An antibody Fv against a chromo domain-containing protein from Gemmatimonadota

The target sequence: MKDATLGGYIREHERPPAFEGRDGDSYTVEIITELSDEGTWCAYLFFLRWEGDEPIGHVESEYLVEAATEAAVRAEVGKLTLHEVRRVLDGLVSG

The starting heavy and light chains, each numbered sequentially: VH: EVQLVESGGGLIQPGGSLRLSCVVSGFTLSNYSMSWIRQAPGKGLEWVSVIFPIGVRAYADSVKGRFTISRDSSQNTLYLQMNSLRAEDTAVYYCARRRQYKQAWGQGTLVTVSS VL: DIQMTQSPSPLSASVGDRVTITCQASQDRRKKVNWYQQKPGKAPKLLIHDARKLQAGVPSRFSGSGSGTDFTFTISSLQPEDIATYYCQQNRGFTMTFGGGTKVEIK

This is the structural model for those sequences.
Amino acid sequence: MKDATLGGYIREHERPPAFEGRDGDSYTVEIITELSDEGTWCAYLFFLRWEGDEPIGHVESEYLVEAATEAAVRAEVGKLTLHEVRRVLDGLVSG
Amino acid sequence: EVQLVESGGGLIQPGGSLRLSCVVSGFTLSNYSMSWIRQAPGKGLEWVSVIFPIGVRAYADSVKGRFTISRDSSQNTLYLQMNSLRAEDTAVYYCARRRQYKQAWGQGTLVTVSS
Amino acid sequence: DIQMTQSPSPLSASVGDRVTITCQASQDRRKKVNWYQQKPGKAPKLLIHDARKLQAGVPSRFSGSGSGTDFTFTISSLQPEDIATYYCQQNRGFTMTFGGGTKVEIK
């Protein structure tokens, strides 16, 4: 699947995609949604860092999307391509 | 308004058990990384445990095998089950919403382990 | 285990002084170091995350810098309300290892 989206990958494979970060570690990604203090929904990416089968750490993005409903923010973040998701991860592991 | 309220602290003998509770309001507990951090009287801060939104848990080496973090989303409550308590576990225990973009802490609950 | 060594402790300064606190990590933390303020009887408050990024509502007199193993926290002009203990905290991986703290007092 060229230019697959995060949402499309999860629907097709029923599991999160995995990435190799620029730090050389393996990561899996989840979309996390939450209700903001201002009453709108926000979404961000949560990356779990793995060593073999063992989770050993994490990185989290800033809020990427805001909308009126949880479904809307999840869908909007799900439109990110896997390339865009990797770019977010690389920024988090470098900073 | 975001609030985190710890309870369940008290005086306990070494080898005993306690369960701490942290009732949260103003946010959905399971959407955030949640941590327990403790502070012995007159001492610095020591991280104890974390539970992530996806349910993965981690513990400080000093409490591994004795403490268990858990949550009940229906009651918006975070728990710390503390077994085989030792004198060095004496501290004020804070629960915290760990997410650095929206961090929040409770007021703490005191656990004293003394014979 | 990651160790975070903080200095000085304690620190006395006058109102208006520039205050500098340093923190050294035992291993590379990249920029994953946070700074907290704690006043007596209160929970800690996060001021700076990822070495230099100020939390919302934190006065601009607070700043942070550093990468790798050496990190610096600065108050450009100490105010009376800044009397507190300050902690560095590494945030690389699962743990939140804290430094020993720096109690800042007014002369």

Every structure and binding outcome here came from computation, and nothing was measured.

The first design was heavy S33R, in CDR-H1, where the serine only grazed the target's Phe46 and Glu60. The replacement was predicted to make the binder far less sticky than the starting sequence, which remained the incumbent. No reliable pose emerged, so the cause is uncertain, but a long arginine may not have fitted where a small serine had.

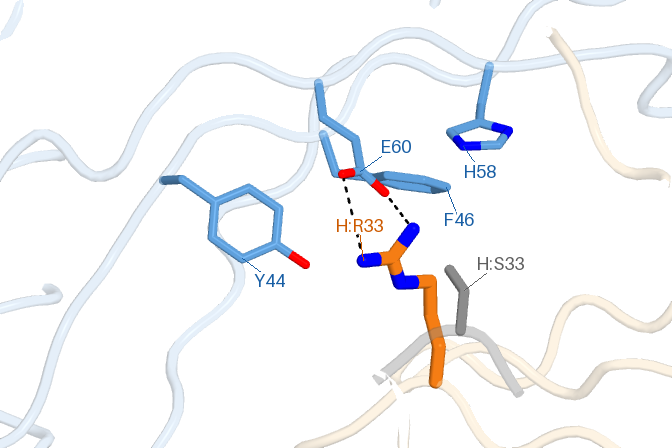
Heavy S33R is shown near target Tyr44, Phe46, His58 and Glu60, with the old side chain gray, the new one orange and target residues blue. The close-ups each come from a single predicted structure, whose polar contacts are dashed; the text counts only contacts that most of the models share.

Next came heavy Y101R, in CDR-H3, where the tyrosine lay against the target's Glu62. Modelled in complex, the variant seemed a weaker binder and was dropped. Again the complex could not be placed with confidence. Arginine beside glutamate sounds attractive, but the ring's broad surface may have mattered more than an opposite charge.

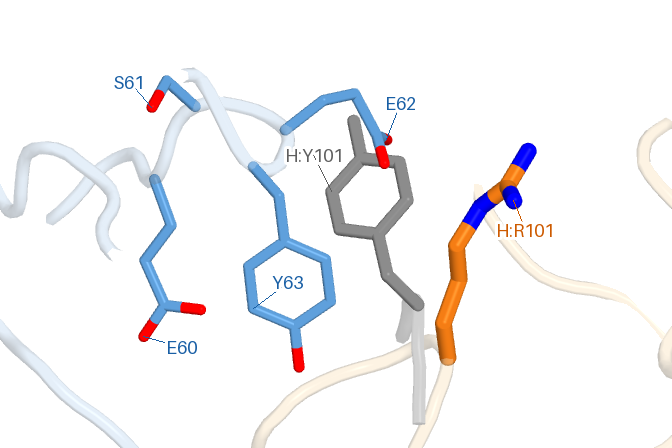
Heavy Y101R is shown with target Glu60, Ser61, Glu62 and Tyr63.

In CDR-L3, light F94L replaced a phenylalanine resting on the target's Pro55, Ile56 and Gly57. This was predicted to benefit binding, and the design became the incumbent. Leucine kept those contacts and added a hydrogen bond between its own backbone and that of Ile56. The smaller hydrophobic side chain probably let the two main chains settle closer together.

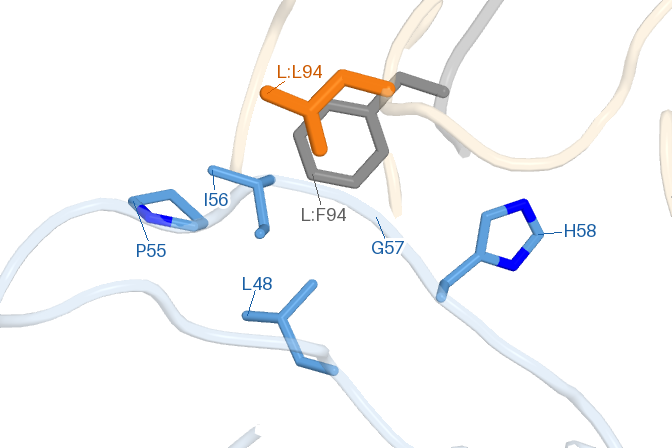
Light F94L is shown with target Leu48, Pro55, Ile56, Gly57 and His58.

In the same loop we come to light R92V. The arginine made a backbone hydrogen bond to the target's Arg49, while bringing two positive charges close together. In the models, the variant bound about as favorably as the incumbent and was not kept. Valine removed the like charge but scarcely reached Arg49, so any relief from repulsion may have been offset by lost contact.

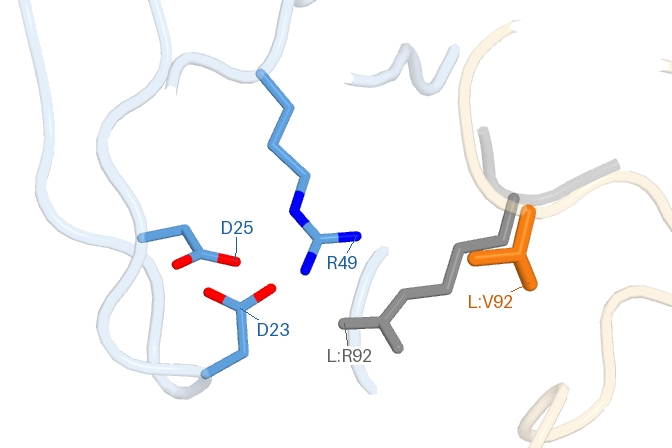
Light R92V is shown with target Asp23, Asp25 and Arg49.

Light R92Y replaced that same arginine beside the target's Arg49. It made the binder far stickier in the prediction, and this design took over as incumbent. Tyrosine kept the backbone bond to Arg49, packed against Arg49 and Val59, hydrogen-bonded to Asp23, and paired its backbone with that of His58. Heavy-chain packing also shifted a little. Set beside valine, this suggests that removing the charge was not enough, and that the site rewarded a large, neutral ring.

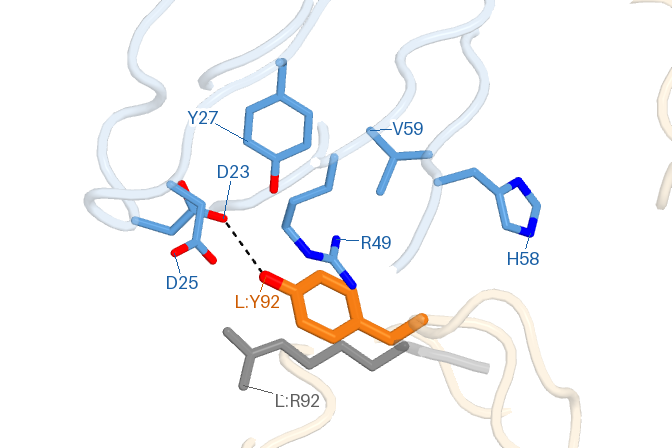
Light R92Y is shown with target Asp23, Tyr27, Arg49, His58 and Val59.

Light K32Y moved us to CDR-L1, where the lysine touched the target's Val59 and hydrogen-bonded to the backbone of Leu92. The modelled variant appeared a stronger binder and became the incumbent, now carrying light Leu94, Tyr92 and Tyr32. Tyrosine preserved both interactions and also packed against Leu92, probably because a ring covers this hydrophobic patch more fully. Elsewhere, light Lys53 gained a salt bridge to target Glu62, and light Asn91 a hydrogen bond to target His58.

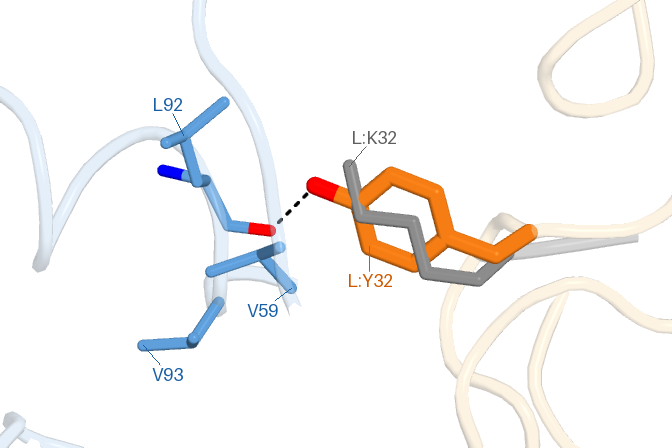
Light K32Y is shown with target Val59, Leu92 and Val93.

Light Y32V then replaced that tyrosine, with its packing on target Val59 and Leu92 and its bond to the Leu92 backbone. The change was predicted to be severely detrimental, and tyrosine stayed. Valine hardly met either residue, and the bonds from light Lys53 and Asn91 disappeared as well. Hydrophobicity alone apparently did not suffice: lysine and tyrosine both had the reach and the polar tip to engage that backbone, and valine had neither.

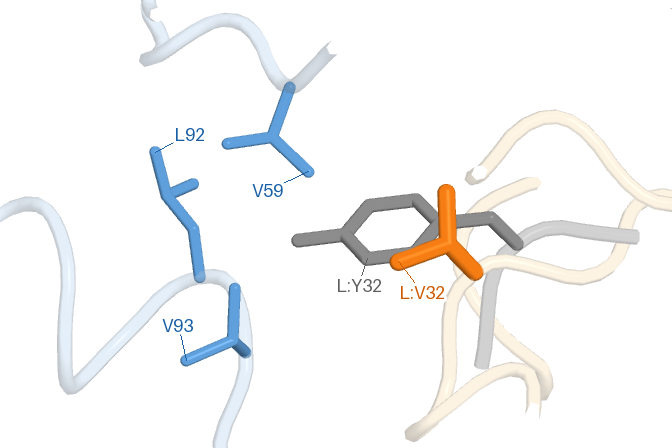
Light Y32V is shown with target Val59, Leu92 and Val93.

On the heavy chain, Y32R replaced a CDR-H1 tyrosine that lay against the target's Glu34 and hydrogen-bonded to the backbone of Leu35. The variant's computed binding was about as favorable as the incumbent's, so it was not adopted. Arginine kept both contacts and added salt bridges to Glu34 and Asp37. However, heavy Arg99 lost its own bridge to Glu34, among other shifts, so the new pairings may largely have redistributed existing interactions.

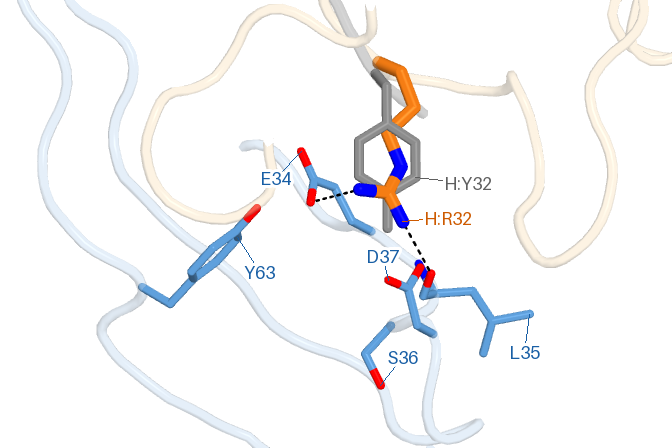
Heavy Y32R is shown with target Glu34, Leu35, Ser36, Asp37 and Tyr63.

Light N91Q lengthened the CDR-L3 asparagine that hydrogen-bonded to the target's His58. The model left the binder no more or less sticky, and the incumbent stood. Glutamine still bonded to His58, but through its backbone, which may have compensated for the side-chain bond.

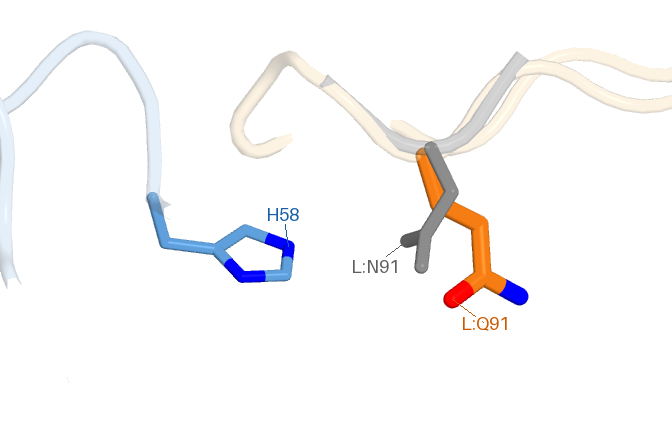
Light N91Q is shown with target His58.

Light N91T put a short, branched residue in place of the same His58-bonding asparagine. This variant seemed no different in modelled binding, and asparagine was retained. Threonine also reached the target's His58 through its backbone. With three polar residues performing alike, the exact side chain appeared to matter little.

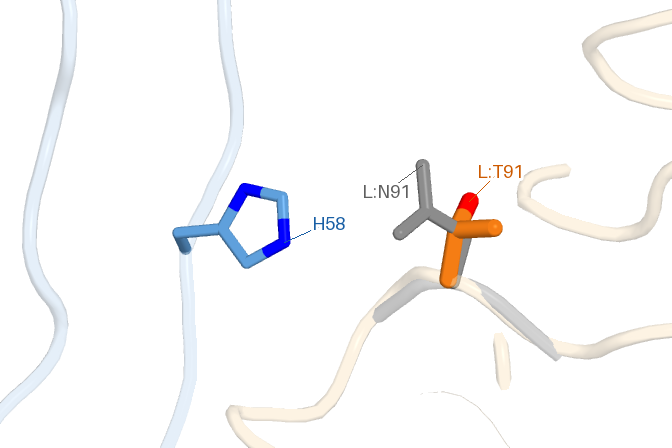
Light N91T is shown with target His58.

Heavy N31S changed a CDR-H1 asparagine that, in the incumbent, touched the target's Glu34 and hydrogen-bonded to the backbone of Leu35. It was predicted to be neutral for binding and was not carried forward. Serine kept the Glu34 contact without the hydrogen bond, suggesting that this bond contributed little.

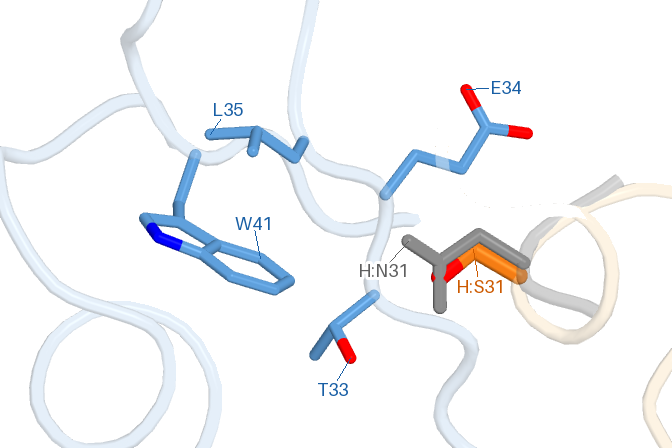
Heavy N31S is shown with target Thr33, Glu34, Leu35 and Trp41.

In CDR-H2, heavy I54H replaced an isoleucine packed against the target's Glu30 and Phe46. The variant was computed to bind less favorably than the incumbent, and isoleucine stayed. Histidine touched the same two residues, while contacts elsewhere were both gained and lost, so the contacts offer no clear explanation. A polar ring may simply have suited Phe46 less well than an aliphatic side chain.

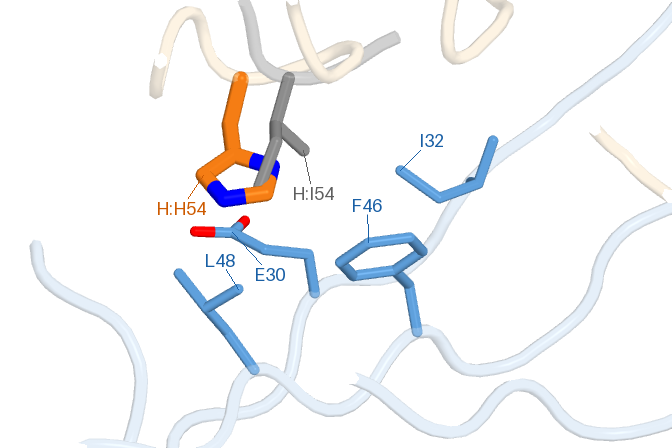
Heavy I54H is shown with target Glu30, Ile32, Phe46 and Leu48.

Light R30F replaced a CDR-L1 arginine that hydrogen-bonded to the backbone of the target's Val93. The binder became less sticky in the prediction, and the design was set aside. Phenylalanine packed against Leu92, Val93 and Ser94, but its ring could not supply the hydrogen bond. Light Asn91 and Tyr92 also lost their bonds to target His58. The added packing apparently did not repay those polar losses.

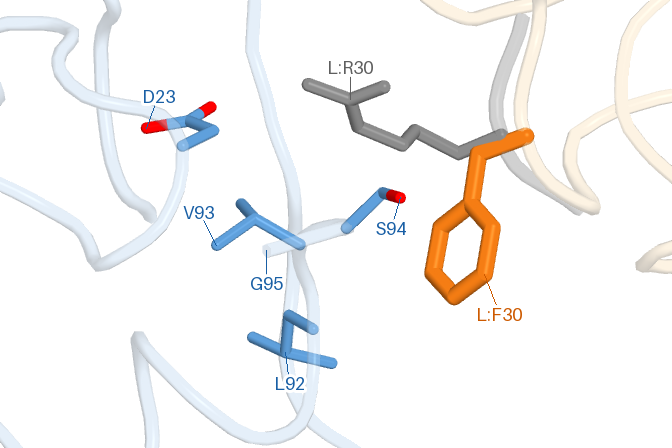
Light R30F is shown with target Asp23, Leu92, Val93, Ser94 and Gly95.

Heavy R99S shortened a CDR-H3 arginine that formed salt bridges with the target's Glu34 and Glu60, packed on Tyr44 and Tyr63, and hydrogen-bonded to Tyr63 and the backbone of Ser61. Modelled with the target, the variant looked a weaker binder, and arginine was kept. Serine merely brushed Tyr63. Heavy Gln100 picked up the bond to Ser61, but that presumably could not replace a long, positive side chain spanning acidic and aromatic neighbors.

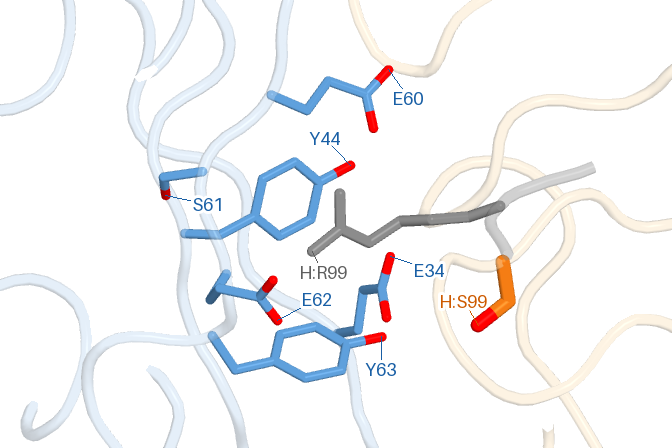
Heavy R99S is shown with target Glu34, Tyr44, Glu60, Ser61, Glu62 and Tyr63.

Light Y92D replaced the CDR-L3 tyrosine that packed on the target's Arg49 and Val59 and made backbone bonds to Arg49 and His58. It was predicted to be strongly detrimental, and the incumbent held. Aspartate formed a salt bridge with Arg49 but gave up the packing and both backbone bonds, and heavy-chain contacts rearranged. Across arginine, valine, tyrosine and aspartate, covering this surface appeared to count for more than complementing its charge.

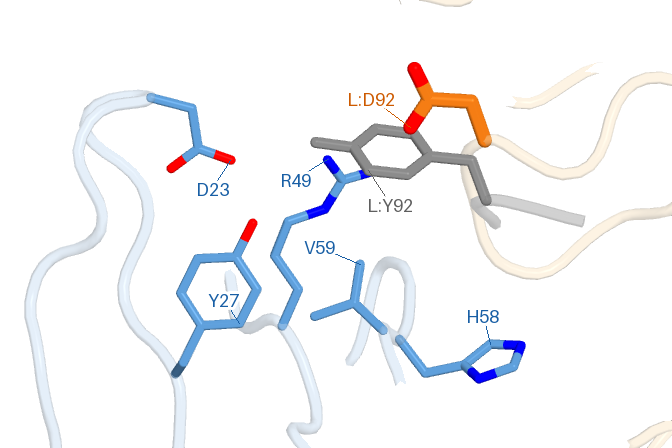
Light Y92D is shown with target Asp23, Tyr27, Arg49, His58 and Val59.

Heavy R97H changed a CDR-H3 arginine that formed a salt bridge with the target's Asp37. In the models, the variant bound far less favorably than the incumbent and was discarded. Histidine, shorter and mostly uncharged, made no lasting contact with the target. Heavy Arg98 also lost its bridge to target Glu60, so Arg97 may have helped position the loop besides pairing with Asp37.

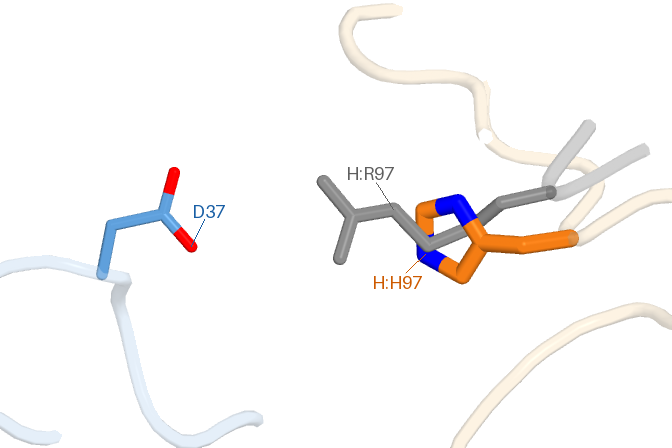
Heavy R97H is shown with target Asp37.

The best design overall therefore carried light F94L, R92Y and K32Y, with the heavy chain unchanged. It was predicted to bind far better than the start, through a confidently modelled interface.

Its sequences: VH: EVQLVESGGGLIQPGGSLRLSCVVSGFTLSNYSMSWIRQAPGKGLEWVSVIFPIGVRAYADSVKGRFTISRDSSQNTLYLQMNSLRAEDTAVYYCARRRQYKQAWGQGTLVTVSS VL: DIQMTQSPSPLSASVGDRVTITCQASQDRRKYVNWYQQKPGKAPKLLIHDARKLQAGVPSRFSGSGSGTDFTFTISSLQPEDIATYYCQQNYGLTMTFGGGTKVEIK

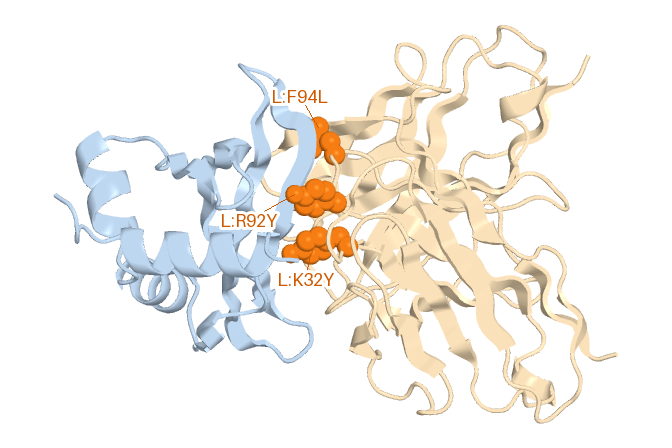
The whole final complex is shown with the target pale blue, the binder pale orange and the side chains that differ from the start as orange spheres.

So what does this target want from a binder? On the light chain, the predictions favor tyrosine at 92 to cover target Arg49 and Val59, and tyrosine at 32 to cover Val59 and Leu92 while bonding to the Leu92 backbone. They favor leucine at light 94, lying along target Pro55 to Gly57 with the main chains paired, and a hydrogen-bond donor such as arginine at light 30 for the backbone of target Val93.

On the heavy chain, they favor arginines at 97 and 99, reaching the acidic surface formed by target Glu34, Asp37 and Glu60. They also favor keeping tyrosine at heavy 101 against target Glu62 and Tyr63, isoleucine at heavy 54 against target Phe46, and a small residue at heavy 33. Light 91, heavy 31 and heavy 32 tolerated the polar alternatives tried, without predicted gain.

The predictions argue against shortening side chains that must reach the target, trading a polar anchor for packing alone, and giving up an aromatic ring just to place an opposite charge. Neither design that introduced a salt bridge at the replaced position improved predicted binding. The gains came from neutral side chains that fitted the surface while keeping or adding hydrogen bonds to the target's backbone.